Substitutions in a nanobody against an Acidobacteriaceae protein

The target is a putative nucleic acid-binding protein from Acidobacteriaceae.

Target sequence: MQLAFWDSSSLVPLCVRQQPSKTVRELTLQYGLVVWWSTPAEMRAAFARLLRMGELTEIEHLGARQALDQLRLSWRELQPTEPLRAQAEALIDRFPLKAADALQLAAALAWCMDRPTHRPFISGDKQLISAASQLGFHAILS

Starting nanobody, numbered sequentially rather than by an antibody scheme: QVQLVESGGGLVQVGGSLRLSCVVSGSFFSRAIIGWYRQAPGKRREMVADIESNGSTDYAGSVKGRFTISRDNAKKTSYLQMNNVKPEDTGVYYCRLWGMGLYWGQGTQVTVSS

Backbone model:
């Protein structure tokens, strides 16, 4: 099974969406998960926000956390390094990215050793997809 | 914790019928999409059928008219009725639960023989 880099926005629906799109379902069949070190925290923050907004019940929130725990068992996680942080800072100078998104993209570049050609990058964020595409990734909007 | 157990696989003759079952343990069955997938040796896992929480179904073209997916929410079970089976239906059949996570069963082997 081929690997892809999945940013946090592409993974949250897998834990909380009852009716994921056919496209999202197919992507999970094609690509294994490579993620950034902070992704679990970002996903937990998203779950907590949905609970506070009333879009998840308490039971659904627990289910989302359990789903995240299951994803973590088999994903590959990029660890923070000084070069990765420096690259994220440079990406902020090139693209209109929030710090968290720049770190996601820098992690993806670390994963592919700065050779993004043919490397899939999966995100639900159009701005992040645009930046990944300009860097040469095979960017996939989920 | 959600677990899925497939059963009902085995050897079936060309043109025959077989019924697969997927029993789900967990609290979210009635809200989920249940899917059946299959994988032949050396091939990608492919969609066979899915059934949404409201009963709506979708089928791969290669099985439409021959296979029927159904669900029984009270028993937390999905069924795949396979009729008029063909040699190309041979493979491991998996059920998958969508919604609130990514859950697969362990698979059940179906072998179609002439």

All structures and binding effects here are computed, and none has been measured.

The first candidate changes Gly101 to Phe in the binder's CDR3, where the glycine makes a backbone-to-backbone hydrogen bond with target Leu14. Predicted binding versus the starting design: about equivalent. The phenylalanine packs against target Gly63 and Gln66 in place of that bond, possibly an even trade. The starting sequence remains the working design.

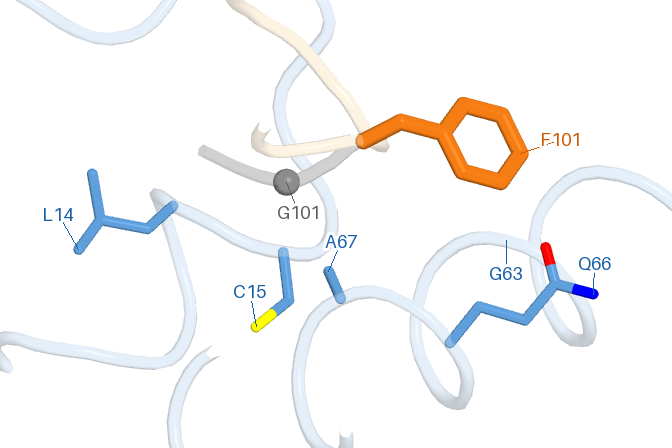
Gly101 to Phe, with the old side chain gray, the new one orange and target residues, including Leu14, Gly63 and Gln66, blue. These views use one predicted model apiece and draw its polar contacts as dashes; a bond that most other predictions lack is treated as absent in the text.

Next, Gly101 to Thr is paired with Tyr103 to Pro. Gly101 has its bond to target Leu14, while Tyr103, also in CDR3, only grazes target Ala67 and Gln70. Compared with the working design, this binder shows essentially no change in predicted affinity. The threonine hydrogen-bonds to the Leu14 backbone and packs against target Ala67 and Leu71, and the proline rests on Gln70. Binder Met100 and Leu102 lose some packing, however, which may cancel the gains. Neither substitution is kept.

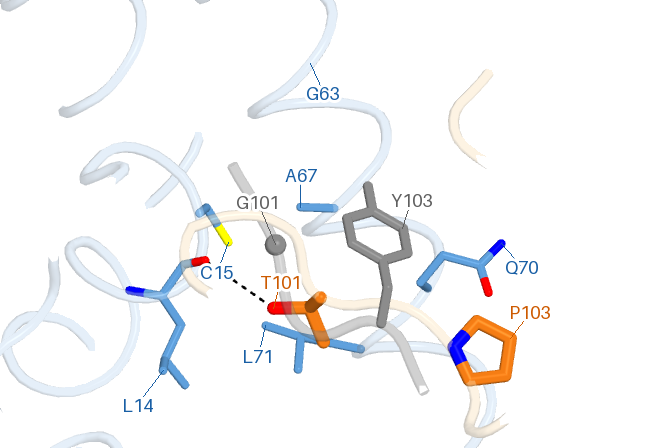
Gly101 to Thr and Tyr103 to Pro, near target Leu14, Ala67, Gln70 and Leu71.

In CDR1, Phe28 to Pro replaces a ring that lies against target Gly63. The modelled interaction roughly matches that of the working design. Proline only brushes target Gln18, so the original contact seems to contribute little. Phe28 stays.

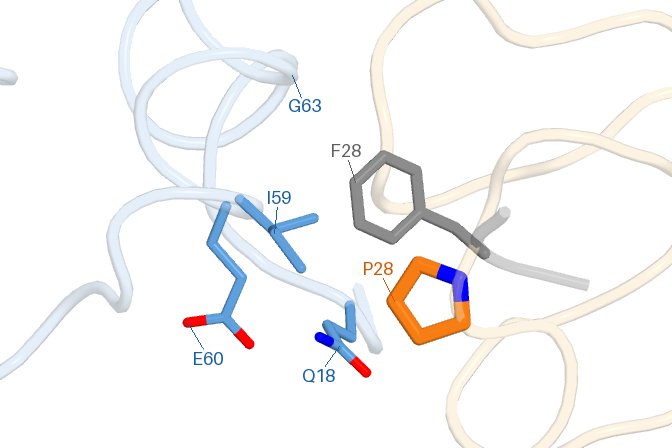
Phe28 to Pro, near target Gln18 and Gly63.

Gly99 to Phe adds a side chain at a CDR3 position that hardly reaches target Arg17, Gln18 and Pro20. Predicted binding versus the working design: stronger. The ring packs against Gln18. Elsewhere, binder Ile33 gains packing on target Pro20 and binder Arg45 on target Leu29, and binder Glu52 forms a salt bridge with target Arg25, while binder Arg31 and Leu102 lose packing. The benefit may come from this resettling as much as from the ring. This becomes the working design.

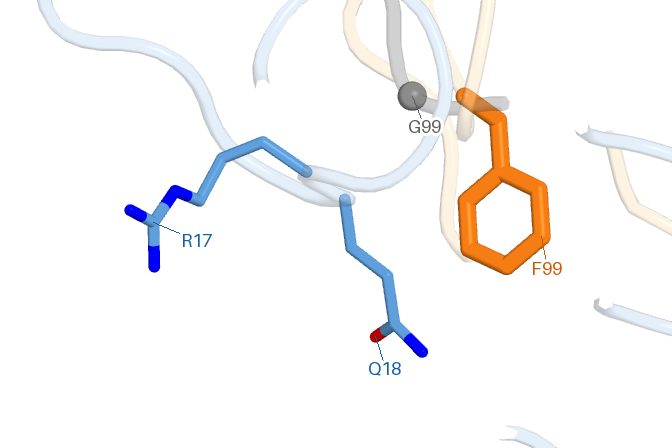
Gly99 to Phe, beside target Arg17 and Gln18.

Asp58 to Arg comes together with Phe99 to Leu. Asp58, in CDR2, forms a salt bridge with target Lys22, and Phe99 covers target Gln18. This binder shows a large loss of predicted affinity, and no reliable bound arrangement emerges. A positive charge facing lysine is a plausible cause, though the leucine's share cannot be separated out. Both are discarded.

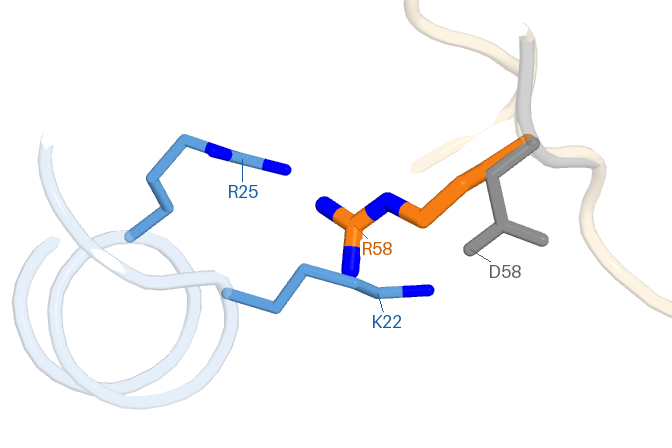
Asp58 to Arg, overlaid on the earlier design's pose near target Lys22 and Arg25.

Another candidate combines Ala32 to Leu in CDR1 with Ser53 to His in CDR2. Both small residues sit just within reach of target Gln19. The computed interaction is far weaker than that of the working design, with no dependable placement on the target. Larger side chains may crowd Gln19, but either could be responsible, and neither is kept.

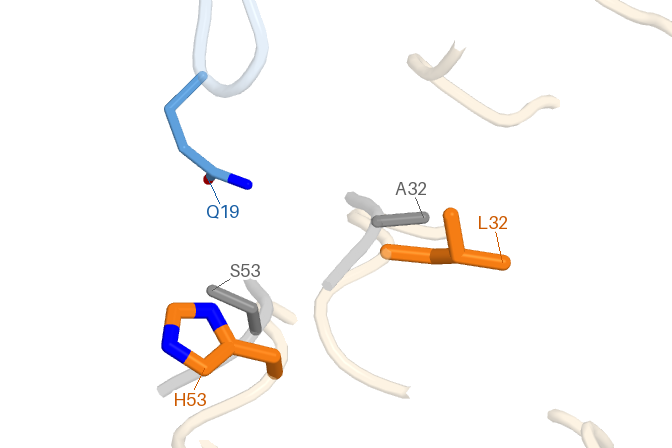
Ser53 to His and Ala32 to Leu, overlaid on the earlier design's pose near target Gln19.

Asp50 to His and Ser53 to Ala both alter CDR2, where Asp50 forms a salt bridge with target Arg25 and Ser53 lightly touches target Gln19. Predicted binding versus the working design: much weaker. The complex is too uncertain for contacts to be read. Losing the negative partner of Arg25 is the likelier explanation, although the serine's hydroxyl goes too. The pair is dropped.

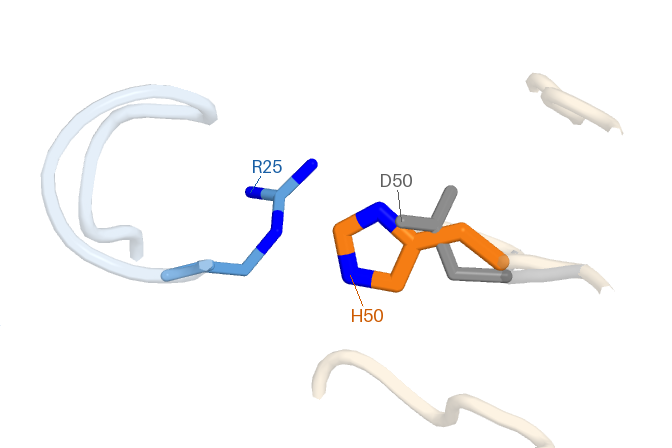
Asp50 to His, overlaid on the earlier design's pose near target Arg25.

Ser53 to Phe is then tried with Asp58 to Gly, changing the light contact with target Gln19 and the bridge to target Lys22. Predicted affinity falls steeply relative to the working design, again without a trustworthy pose. The ring may not fit, or the missing acid may matter even when no repelling charge replaces it. Neither is carried forward.

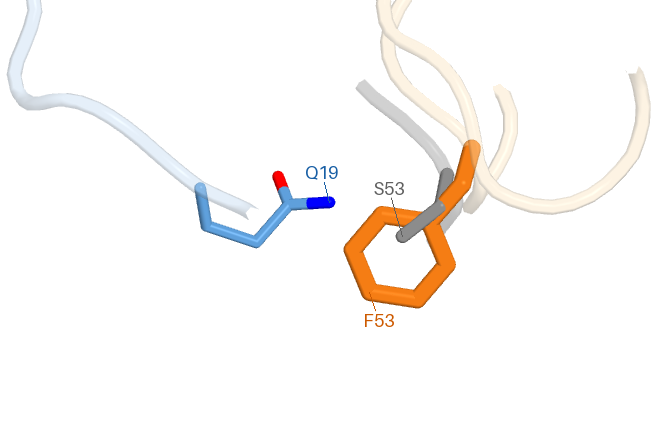
Ser53 to Phe, near target Gln19.

Ile33 to Leu reshapes a CDR1 side chain that packs against target Gln19, Pro20 and Arg25. The modelled interaction is on a par with that of the working design. Leucine retains Pro20 and Arg25, while binder Arg31 loses a backbone hydrogen bond to Gln19 and binder Trp98 loses its packing on Arg25. Similar size and hydrophobicity probably make the swap tolerable. The working design keeps Ile33.

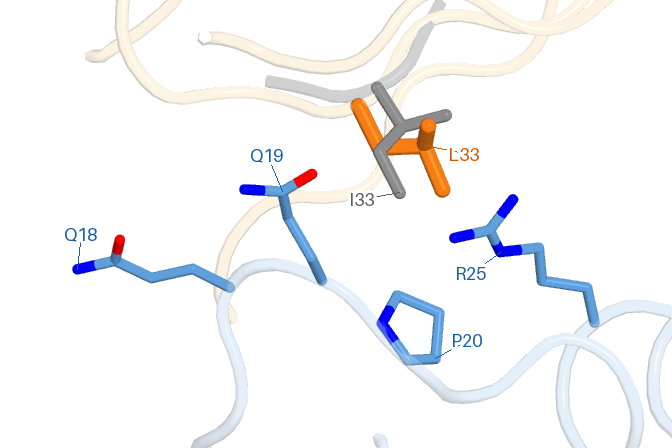
Ile33 to Leu, among target Gln18, Gln19, Pro20 and Arg25.

Asp50 to Arg, on its own, changes the residue that pairs with target Arg25. Predicted binding versus the working design: far weaker. No convincing complex forms, presumably because an attraction has become a repulsion between two bulky arginines. Together with the histidine candidate, this suggests that position 50 needs its negative charge, and Asp50 stays.

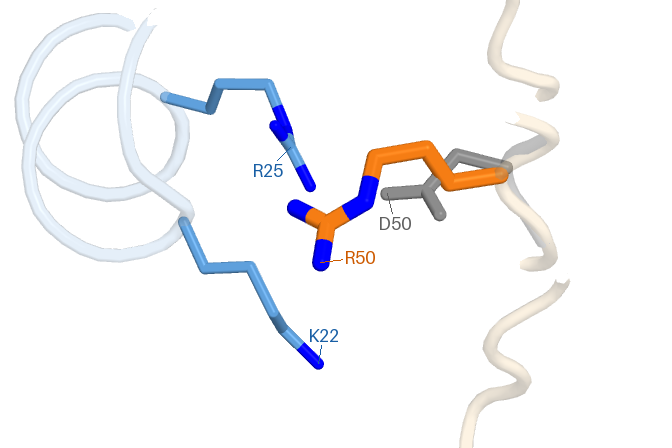
Asp50 to Arg, overlaid on the earlier design's pose near target Lys22 and Arg25.

Ala32 to Val is combined with Phe99 to Ser. The alanine skims target Gln19, and the phenylalanine packs against target Gln18. Compared with the working design, this binder loses predicted affinity. Valine makes only marginal contact with both glutamines, serine hardly reaches Gln18, and binder Ile33 comes off target Pro20. Thinner packing on this target loop may explain the result, but the two effects cannot be told apart. Both are dropped.

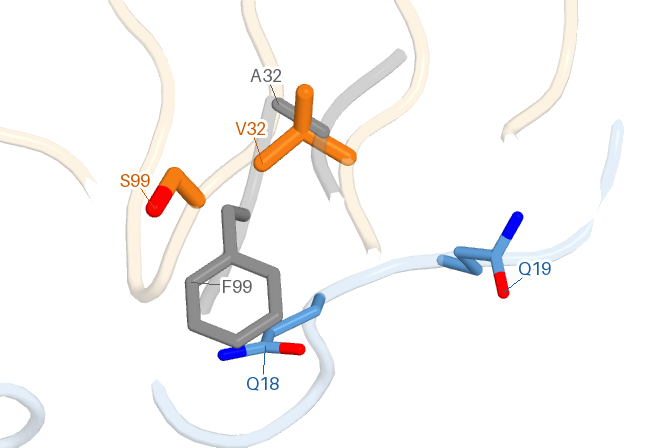
Phe99 to Ser and Ala32 to Val, near target Gln18 and Gln19.

Tyr103 to Met changes a binder residue that has no lasting contact with the target in the working design. The computed interaction is weaker than before. Methionine makes no lasting contact either, but binder Arg96 now lies close to the like charge of target Arg25, and binder Ile33 loses target Pro20. The effect looks indirect, perhaps through the way CDR3 sits. Tyr103 is retained.

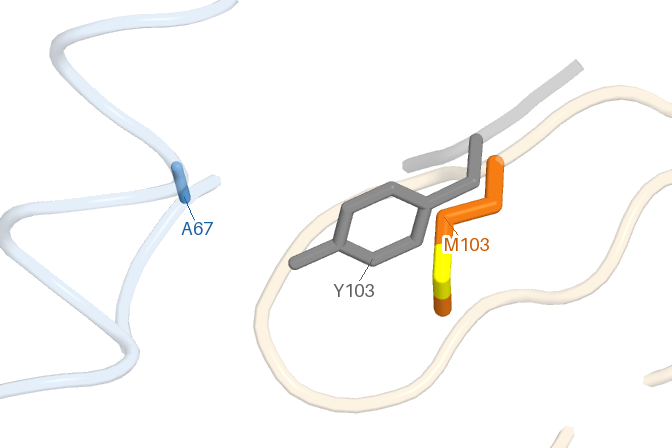
Tyr103 to Met, near target Ala67.

Ile33 to Leu returns, now with Leu102 to Phe in CDR3. Ile33 lies against target Gln19, Pro20 and Arg25, and Leu102 against target Thr28. Predicted binding versus the working design: stronger. Phe102 reaches both Thr28 and target Leu71, while binder Leu33 packs on Gln19 and Arg25. A backbone hydrogen bond to Gln19 passes from binder Arg31 to Ser53, and binder Glu52 loses its bridge to Arg25. Since Ile33 to Leu alone was neutral, the larger ring's reach is the likely source of the gain, though the two may cooperate. Both enter the working design.

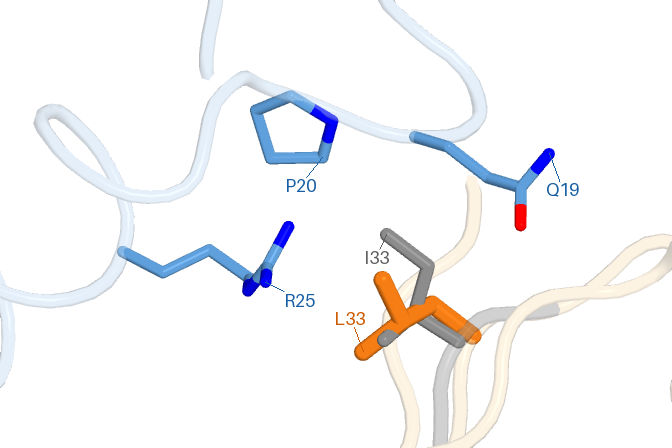
Ile33 to Leu, beside target Gln19, Pro20 and Arg25.

Arg96 to Trp replaces a CDR3 residue that hydrogen-bonds to target Thr28 and to the backbone of target Arg25. This binder shows a large drop in predicted affinity and has no well-defined position on the target. A rigid indole probably cannot reproduce the bonds made by arginine's long, flexible side chain, and its bulk may interfere. Arg96 stays.

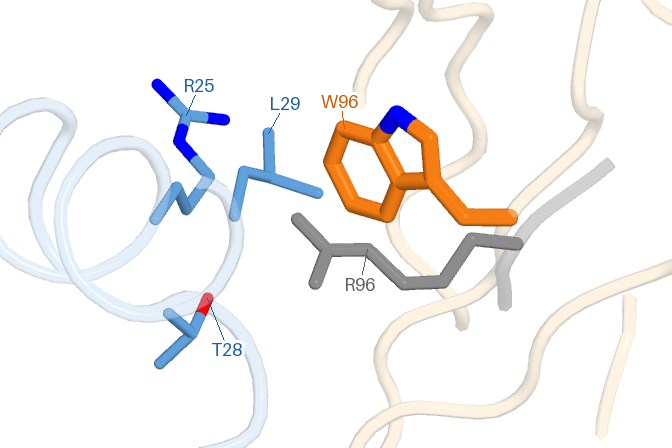
Arg96 to Trp, near target Arg25, Thr28 and Leu29.

Phe99 to Ala is paired with Phe102 to Tyr. The first ring rests on target Gln18, and the second on target Thr28 and Leu71. The modelled interaction is stronger than that of the working design. Tyrosine keeps both contacts and adds target Leu14, while alanine only grazes target Arg17 and Gln18. Binder Leu33 gains a backbone bond with Gln18, Arg31 regains its bond to target Gln19, and Phe28 packs on target Ile59, though binder Ser53 and Met100 each lose a backbone bond. Broader packing at 102 and room for CDR1 to settle could both contribute, and neither substitution is tested alone. Both are kept.

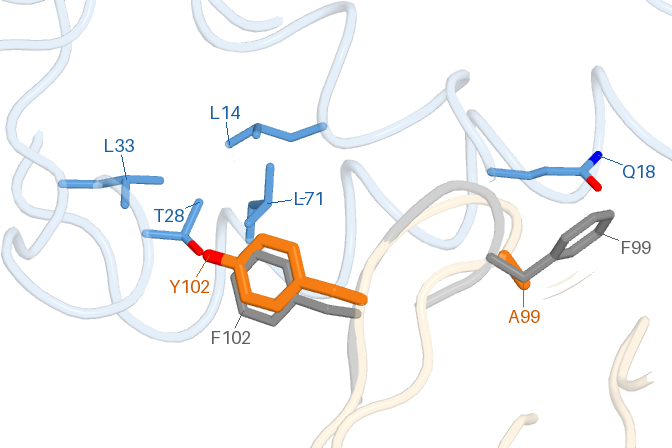
Phe102 to Tyr and Phe99 to Ala, near target Leu14, Gln18, Thr28 and Leu71.

That candidate is the best overall, and is predicted to bind far more strongly than the start. It differs by Ile33 to Leu, Gly99 to Ala and Leu102 to Tyr.

Final sequence: QVQLVESGGGLVQVGGSLRLSCVVSGSFFSRALIGWYRQAPGKRREMVADIESNGSTDYAGSVKGRFTISRDNAKKTSYLQMNNVKPEDTGVYYCRLWAMGYYWGQGTQVTVSS

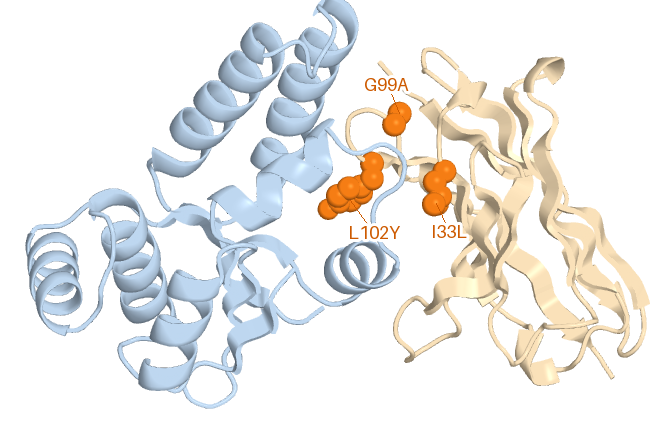
The final complex, with the target pale blue, the binder pale orange and side chains that differ from the start as orange spheres.

For this target, the predictions favor acids at binder positions 50 and 58, facing target Arg25 and Lys22, and arginine at 96 for hydrogen bonds to target Thr28 and the Arg25 backbone. They favor an aromatic residue at 102, spanning target Leu14, Thr28 and Leu71, and leucine or isoleucine at 33 against the target's loop around Gln19. Position 99 need not be large, since alanine serves alongside Tyr102. Binder Trp98, Met100, Arg31 with its bridge to target Glu60, and the framework residues around target Leu29 also carry the modelled interface, but were never varied.

The predictions disfavor removing or reversing either acid, tryptophan at 96 and methionine at 103. Larger side chains at 32 and 53 also look risky, though the evidence there, as at 58, comes only from paired substitutions.